The target is a phosphoserine phosphatase from an unclassified alphaproteobacterium: MVADMDSTIIENECIDELADAIGVGDVVADITERAMRGELEFDAALRERVNLLTGMSEGDLQQVFDDRIRLTNGAREFVQTLSANGVTCVLVSGGFTFFTSRVAEAVGFKANHANILEIVDGTLTGKVVEPILGADAKVQTMRKYMADLGIEADEVVAIGDGANDIPMLKAAGTGIAFCPKPIAAAAADHVIEKRDLREALYILGYSDADIVS

The starting binder is an antibody Fv: VH: DVQLQESGPSLVKPSQTLSLTCSVTGDSVNNDHWSWIRKFPGNRLEYMGFVARYIGPNYNPSLKSRISITRDTSKNQYYLDLNSVTTEDTATYYCANRKYGYWGQGTLVTVSA VL: DIVLTQSPATLSVTPGNSVSLSCRASQSVVVLLHWYQQKSHESPRLLIKYASKLMSGIPSRFSGSGSGTDFTLSINSVETEDFGMYFCQQYFALQVTFGGGTKLEIK

Here is the predicted structure of the unmutated complex.
Amino acid sequence: MVADMDSTIIENECIDELADAIGVGDVVADITERAMRGELEFDAALRERVNLLTGMSEGDLQQVFDDRIRLTNGAREFVQTLSANGVTCVLVSGGFTFFTSRVAEAVGFKANHANILEIVDGTLTGKVVEPILGADAKVQTMRKYMADLGIEADEVVAIGDGANDIPMLKAAGTGIAFCPKPIAAAAADHVIEKRDLREALYILGYSDADIVS
Amino acid sequence: DVQLQESGPSLVKPSQTLSLTCSVTGDSVNNDHWSWIRKFPGNRLEYMGFVARYIGPNYNPSLKSRISITRDTSKNQYYLDLNSVTTEDTATYYCANRKYGYWGQGTLVTVSA
Amino acid sequence: DIVLTQSPATLSVTPGNSVSLSCRASQSVVVLLHWYQQKSHESPRLLIKYASKLMSGIPSRFSGSGSGTDFTLSINSVETEDFGMYFCQQYFALQVTFGGGTKLEIK
Repeated sequence: MVADMDSTIIENECIDELADAIGVGDVVADITERAMRGELEFDAALRERVNLLTGMSEGDLQQVFDDRIRLTNGAREFVQTLSANGVTCVLVSGGFTFFTSRVAEAVGFKANHANILEIVDGTLTGKVVEPILGADAKVQTMRKYMADLGIEADEVVAIGDGANDIPMLKAAGTGIAFCPKPIAAAAADHVIEKRDLREALYILGYSDADIVS
Repeated sequence: DVQLQESGPSLVKPSQTLSLTCSVTGDSVNNDHWSWIRKFPGNRLEYMGFVARYIGPNYNPSLKSRISITRDTSKNQYYLDLNSVTTEDTATYYCANRKYGYWGQGTLVTVSA
Repeated sequence: DIVLTQSPATLSVTPGNSVSLSCRASQSVVVLLHWYQQKSHESPRLLIKYASKLMSGIPSRFSGSGSGTDFTLSINSVETEDFGMYFCQQYFALQVTFGGGTKLEIK
């Protein structure tokens, strides 16, 4: 199982929470909108948004995580139930390892993959550690785990919410759109409209009795 | 509407601590970035620092050893403490919020023996 | 350490004419530049946020432009109430600095 973090495993968009905490949310939102209109490539938009975070400390990042980031309802049950049934659960994100590592530990993912914020002397430089994990990184990560585990696409579940998840959702044997944008909903095999990740377990054939609590 | 009002002493002796209060109405001191700025004779503005909810205090590096900015959400106030003042700290001190750019009226503080 | 250089230091204008005020940053501040007005015996007033976003209640004769290092505040058809000091401010890297100001005065 491969899952997106932002607006899927957590309730938040981490880049937006960081931007709001330092008062540049409007500027970050404009960059995101330009990228959605096709005026910026994924890598360029990521670099511009991360540049606006320059000067934040590790302590600031931790405080934003502790105070603002919230797990989606049923996230622990979803991941832990699959893990108890022998499913390898991997968290993938266009966001940052500072957050994905903490979320993966809290929920019980086996691994997490994301971009790395550059930190020098406890402070963000405004750069992402190269190479940047691009728009296709989620599907590439999924295929790497398929090869390592010796499984085919029909044995893979992918879950996400947005346009950037579409390649991953289509490549998996079971693609689940979680409270999705309309474009991601159209591309998925299943759509969950209730903000509860236990709904994904029911789609996969688990009962209430099977759910780890 | 958000309103800010500075209060505190108008005269402080060298080597003492300058302590000012900003009283805020119309918003919570827990909801924004709340700043101290000073204006020297000759119209030069200097940003001193801020407090915010989700990140730690941020101070002008030139003042970092002498400055503390704190808040009290129950009183809806935030504070400036500037230690070891000299005559060069004579200025009009303003409190301000970042989101709307509202400033207080300012309070002149003179550092003199 | 981002230095903001405002020019000119003083600008004399006849009411009804248009003016442009310059603010130049020593390094890129992207669009994190704000414009303030301060009249005699008053507190500074935020006119423009993020280089070009006009604040609510500010007359439409004010506009801002620029990004990176070069920024301009424009006032179309200056009115007598517009005379006073104008400051730019930047907020890049959580390090706030102000320009030295431009005094707008009657010619």

The site is mostly helical. It includes target Ala21, Ile22, Val24 and Val27 around loop residue Gly23, a stretch from Glu48 to Leu52, the Thr54–Met56 loop, and a helix bearing Asp60 and Arg68. Heavy-chain Arg98 hydrogen-bonds to the Ile22 backbone, and light-chain Phe92 rests on Asn51. Numbering is sequential along each chain, and residues without a chain label belong to the target.

All structures and effects on binding come from a predictive model, not from measurement. Each variant is compared with the reference, the best design up to that point.

The first variant is heavy-chain Tyr54→Arg, in CDR-H2, where the ring packs against Asp67 and Arg68. The result is a large predicted loss, and the model cannot place the binder reliably. Lost ring packing and a positive charge near Arg68 may both matter in this background.

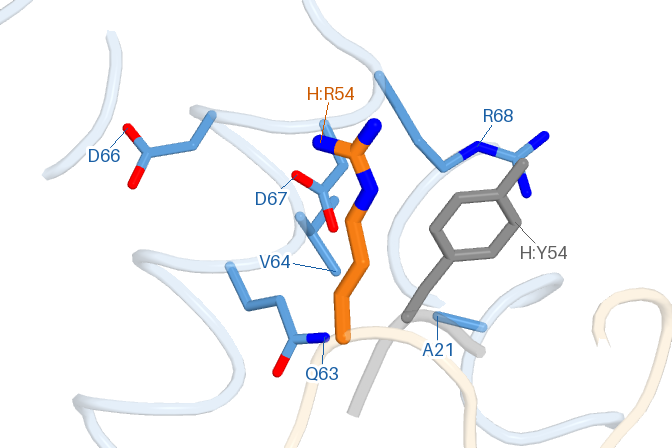
Heavy-chain Tyr54→Arg overlaid on the reference pose near Asp67 and Arg68, with the old side chain gray, the new one orange and target residues blue. Only one of the repeated predictions is pictured each time, with dashes for its possible hydrogen bonds; the text counts only contacts that most of the models share.

Light-chain Leu94→Gly edits a CDR-L3 residue lying against Ile22 and Met56. By the model, this variant is far less likely to bind. No dependable complex emerges, probably because glycine leaves those hydrophobic side chains uncovered.

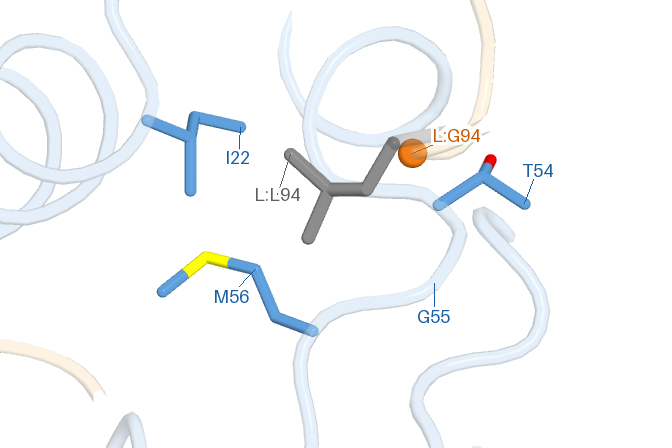
Light-chain Leu94→Gly with Ile22 and Met56.

The next variant combines heavy-chain Ile55→Phe with light-chain Val31→Asn and Tyr50→Gly. In the reference, heavy-chain Ile55 touches Ile22 and Asp60, and light-chain Val31 touches Val27. Light-chain Tyr50 covers Asp26 and Val27 and hydrogen-bonds to the Gly23 backbone. The combination badly underperforms in silico, leaving the binding mode unresolved. Both light-chain edits remove nonpolar surface beside Val27, but no single edit can be blamed.

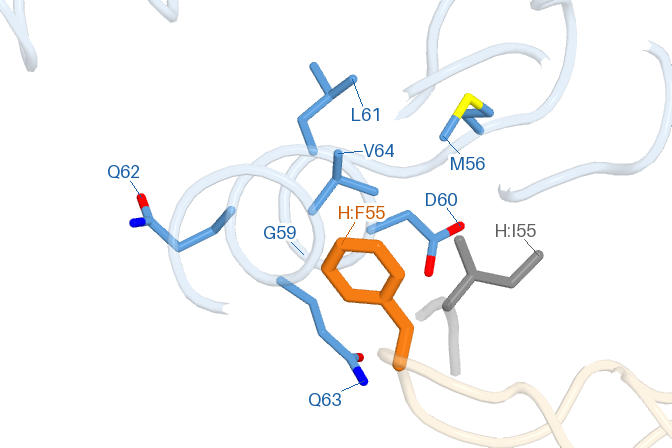
Heavy-chain Ile55→Phe overlaid on the reference pose near Met56, Asp60 and Val64.

Heavy-chain Tyr54→Gln puts a neutral amide in place of the ring against Asp67 and Arg68. It is expected to reduce affinity sharply, and the orientation becomes uncertain. Since glutamine is uncharged, repulsion is unlikely to be the whole explanation for the arginine result, and the ring's packing appears important in this reference.

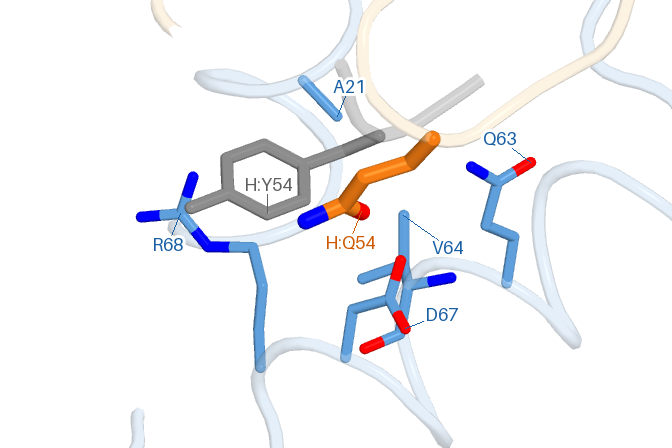
Heavy-chain Tyr54→Gln overlaid on the reference pose near Asp67 and Arg68.

Light-chain Tyr91→Gln alters a CDR-L3 residue that only grazes Ile22. A large predicted loss follows, with no settled placement. So marginal a contact does not explain this, although the ring may support the neighboring loops.

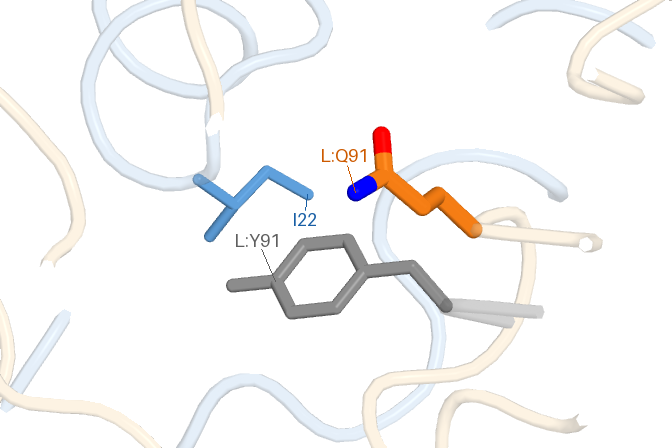
Light-chain Tyr91→Gln beside Ile22.

Heavy-chain Gly56→Arg adds a long, charged side chain where the backbone hydrogen-bonds to Asp60. This variant falls far behind in silico and yields no trustworthy complex. Arginine could in principle pair with the carboxylate, but its bulk may disturb the close backbone approach.

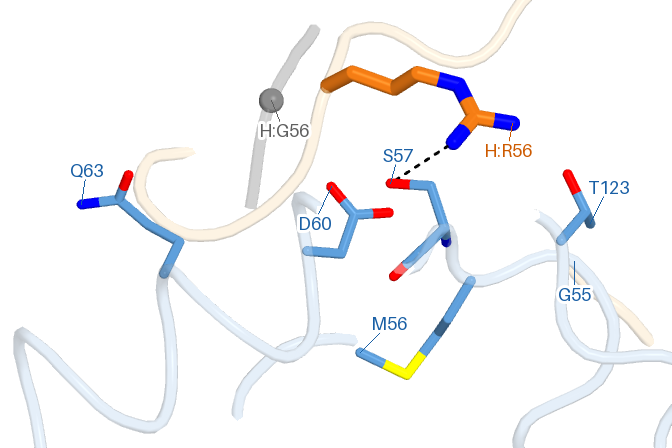
Heavy-chain Gly56→Arg near Ser57, Asp60 and Gln63.

Light-chain Tyr50→Asp replaces the CDR-L2 ring that contacts Gly23, Asp26 and Val27. The model finds binding much less likely and gives no clear arrangement. Beyond removing the ring, the edit puts a negative charge near Asp26, a plausible source of repulsion.

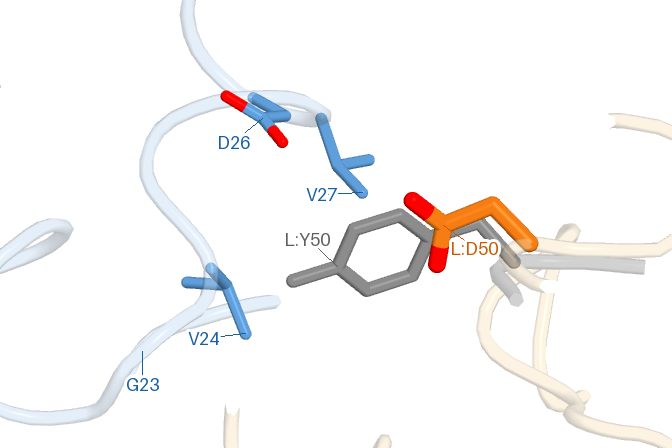
Light-chain Tyr50→Asp overlaid on the reference pose near Gly23, Asp26 and Val27.

Heavy-chain Ile55→Glu introduces an acid at the residue packed against Ile22 and Asp60. It is expected to reduce affinity, though less severely than the preceding edits. The new contacts cannot be established, but a carboxylate seems ill suited to both a hydrocarbon neighbor and an acidic one.

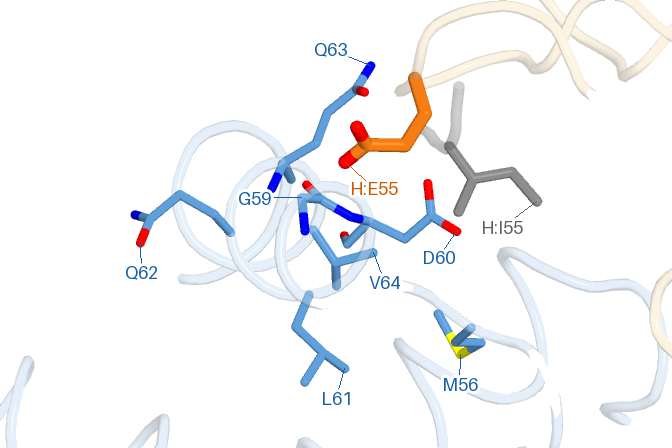
Heavy-chain Ile55→Glu overlaid on the reference pose near Met56, Asp60 and Val64.

Light-chain Val30→Met lengthens a CDR-L1 side chain that touches Leu52. The variant outperforms in silico and becomes the reference. Methionine keeps Leu52 and also reaches Glu48 and Asn51, suggesting that a flexible nonpolar chain can cover more of this helix.

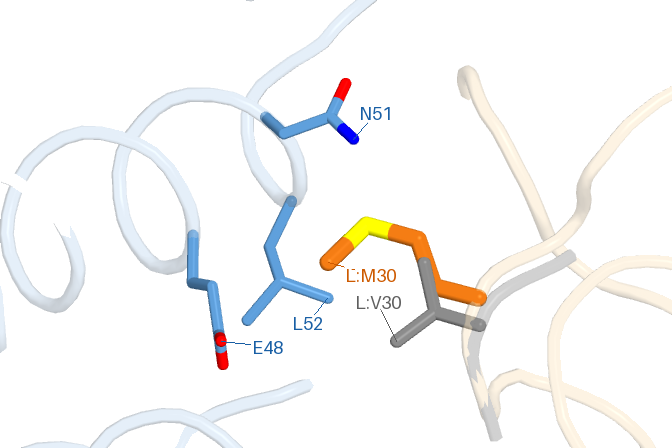
Light-chain Val30→Met with Glu48, Asn51 and Leu52.

Heavy-chain Tyr54→Arg is tested on this new reference, where the tyrosine packs on Asp67 and Arg68 and also hydrogen-bonds to Arg68. The predicted loss is large, and the binder's position is poorly defined. Light-chain Met30 evidently does not compensate for the edit.

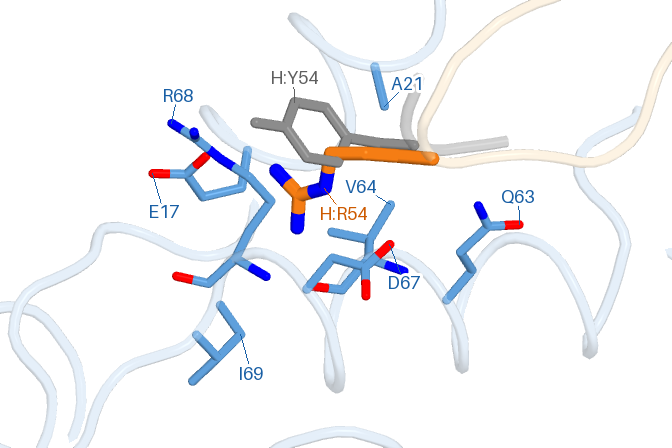
Heavy-chain Tyr54→Arg overlaid on the reference pose near Ala21, Asp67 and Arg68.

Heavy-chain Ile55→Tyr enlarges a residue now touching Ala21, Ile22 and Asp60. Modelled binding becomes far less likely, with no convincing fit. The ring may be too bulky for this space, which would also be consistent with the earlier phenylalanine-containing variant.

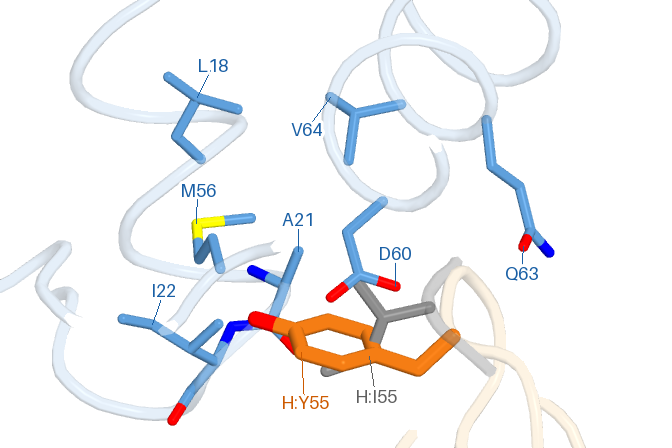
Heavy-chain Ile55→Tyr overlaid on the reference pose near Ala21, Ile22 and Asp60.

Heavy-chain His33→Phe changes a CDR-H1 residue that hydrogen-bonds to the Ala21 backbone and leans on Ile22. The edit is expected to enhance affinity and is carried forward. Phenylalanine gives up the hydrogen bond but packs across Ala21, Ile22 and Gly23, while heavy-chain Ile55 loses its Ala21 contact. Broader nonpolar coverage appears to outweigh the polar interaction.

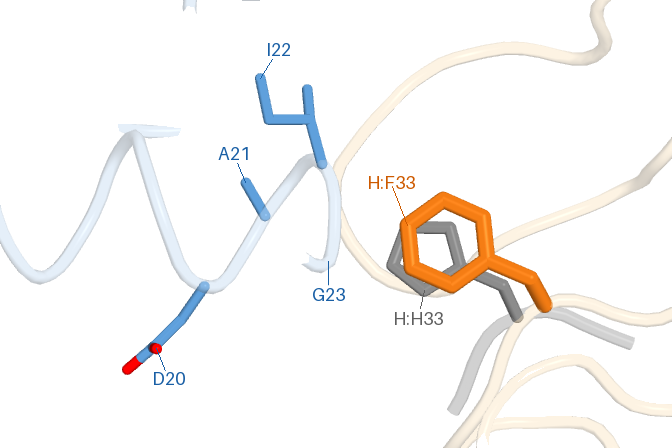
Heavy-chain His33→Phe with Ala21, Ile22 and Gly23.

Light-chain Ala93→Gly removes a CDR-L3 methyl group that rests on Thr54. This brings a predicted gain, and the edit joins the reference. The glycine only brushes Thr54 and Gly55, but light-chain Leu94 now packs on Gly55 as well. A smaller, more flexible neighbor may let the leucine settle closer to the target loop.

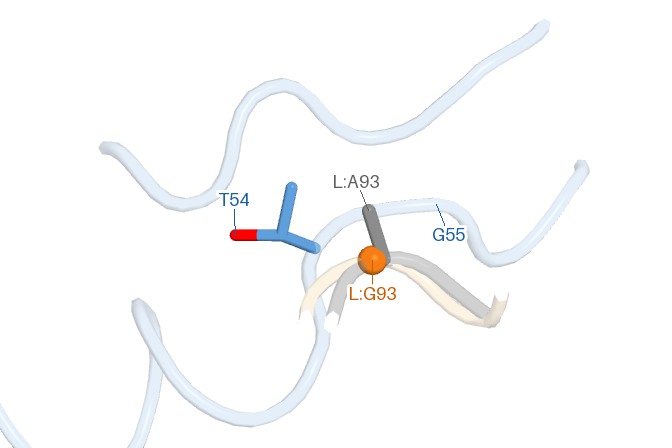
Light-chain Ala93→Gly with Thr54 and Gly55.

Light-chain Leu32→Phe places a ring where the CDR-L1 leucine meets Val24 and Leu52. The variant strongly underperforms in silico, and its docking is unreliable. Both side chains are hydrophobic, so size or shape is the likelier problem.

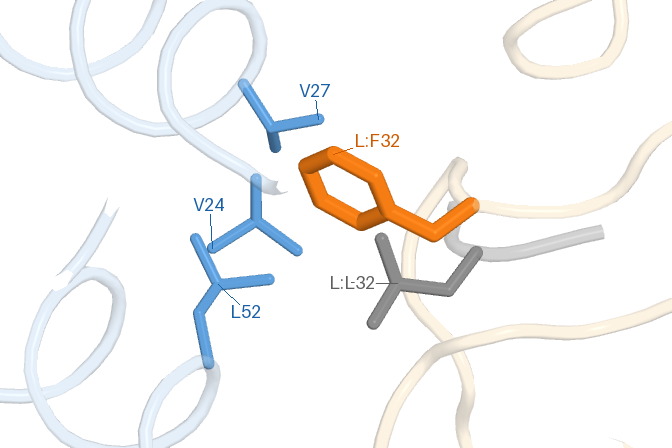
Light-chain Leu32→Phe overlaid on the reference pose near Val24, Val27 and Leu52.

Heavy-chain Tyr54→Arg and Gly56→Ser are next combined with light-chain Tyr50→Asn. Beforehand, heavy-chain Tyr54 packs on Ala21, Asp67 and Arg68 and hydrogen-bonds to Arg68, while heavy-chain Gly56 bonds to Asp60 through its backbone. Light-chain Tyr50 bonds to the Gly23 backbone and touches Val27. By the model, this variant is more likely to bind, and all three edits enter the reference.

Heavy-chain Arg54 packs on Ala21 and Arg68 despite the like charge nearby, and heavy-chain Ser56 preserves the Asp60 bond. Light-chain Asn50 makes only glancing contact with Asp26 and Val27. These contacts do not explain the gain, and no edit can be credited individually. The arginine's effect appears to depend on its background, which now also includes heavy-chain Phe33 and light-chain Gly93.

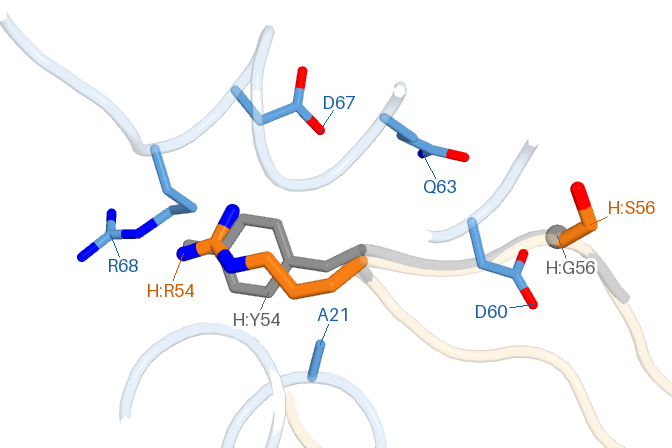
Heavy-chain Tyr54→Arg and Gly56→Ser with Ala21, Asp60, Asp67 and Arg68.

Another variant joins heavy-chain Arg54→Tyr with light-chain Met30→Val and Val96→Ile. The arginine touches Ala21 and Arg68, the methionine touches Glu48, Asn51 and Leu52, and light-chain Val96 has no persistent target contact. Predicted binding is essentially unchanged, so the reference stays. The restored tyrosine adds Asp67, light-chain Val30 retains only Leu52, and light-chain Ile96 also lacks steady contact. Elsewhere, heavy-chain Phe33 picks up Ala21 and light-chain Leu32 picks up Val27. Opposing effects may cancel, but the arginine is apparently not essential.

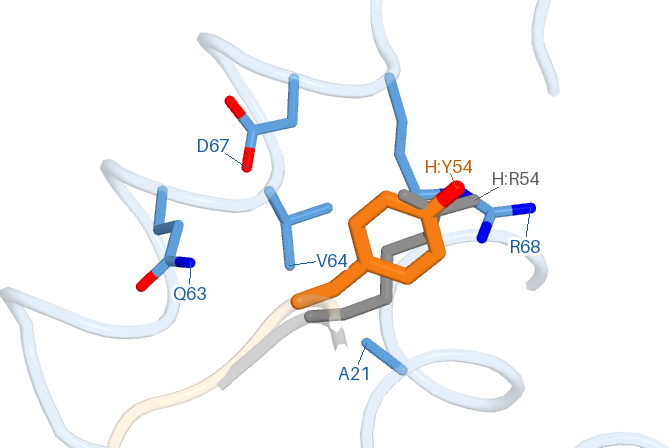
Heavy-chain Arg54→Tyr with Ala21, Asp67 and Arg68.

The best design overall carries heavy-chain His33→Phe, Tyr54→Arg and Gly56→Ser with light-chain Val30→Met, Tyr50→Asn and Ala93→Gly. It far outperforms the start in silico, and its interface is modelled with confidence.

Its sequence is: VH: DVQLQESGPSLVKPSQTLSLTCSVTGDSVNNDFWSWIRKFPGNRLEYMGFVARRISPNYNPSLKSRISITRDTSKNQYYLDLNSVTTEDTATYYCANRKYGYWGQGTLVTVSA VL: DIVLTQSPATLSVTPGNSVSLSCRASQSVMVLLHWYQQKSHESPRLLIKNASKLMSGIPSRFSGSGSGTDFTLSINSVETEDFGMYFCQQYFGLQVTFGGGTKLEIK

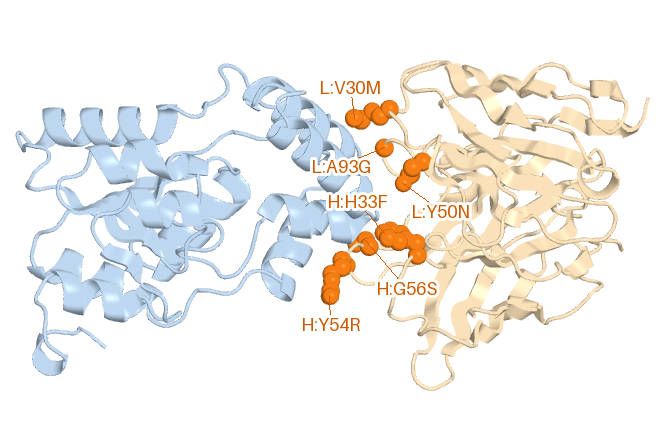
The final complex, with the target pale blue, the binder pale orange and side chains that differ from the start as orange spheres.

The predictions favor close-fitting nonpolar coverage centered on Ile22. Heavy-chain Phe33 and Ile55 and light-chain Leu94 provide it, the leucine also covering Gly55 and Met56 with glycine preferred just before it. Along the Glu48–Leu52 helix, the model prefers a long, flexible side chain such as methionine at light-chain position 30. Light-chain Val31, Leu32 and Phe92 extend the packing to Val27, Val24, Leu52 and Asn51. The retained hydrogen bonds run from heavy-chain Arg98 to the Ile22 backbone and from the backbone of a small residue at heavy-chain position 56 to Asp60.

The predictions disfavor aromatic bulk at heavy-chain position 55 and light-chain position 32, acids facing Asp26 or Asp60, and arginine at heavy-chain position 56. They also argue for keeping light-chain Leu94 and Tyr91. Tyrosine is the safer modelled choice at heavy-chain position 54 and light-chain position 50, since arginine and asparagine there are supported only within a combination of edits.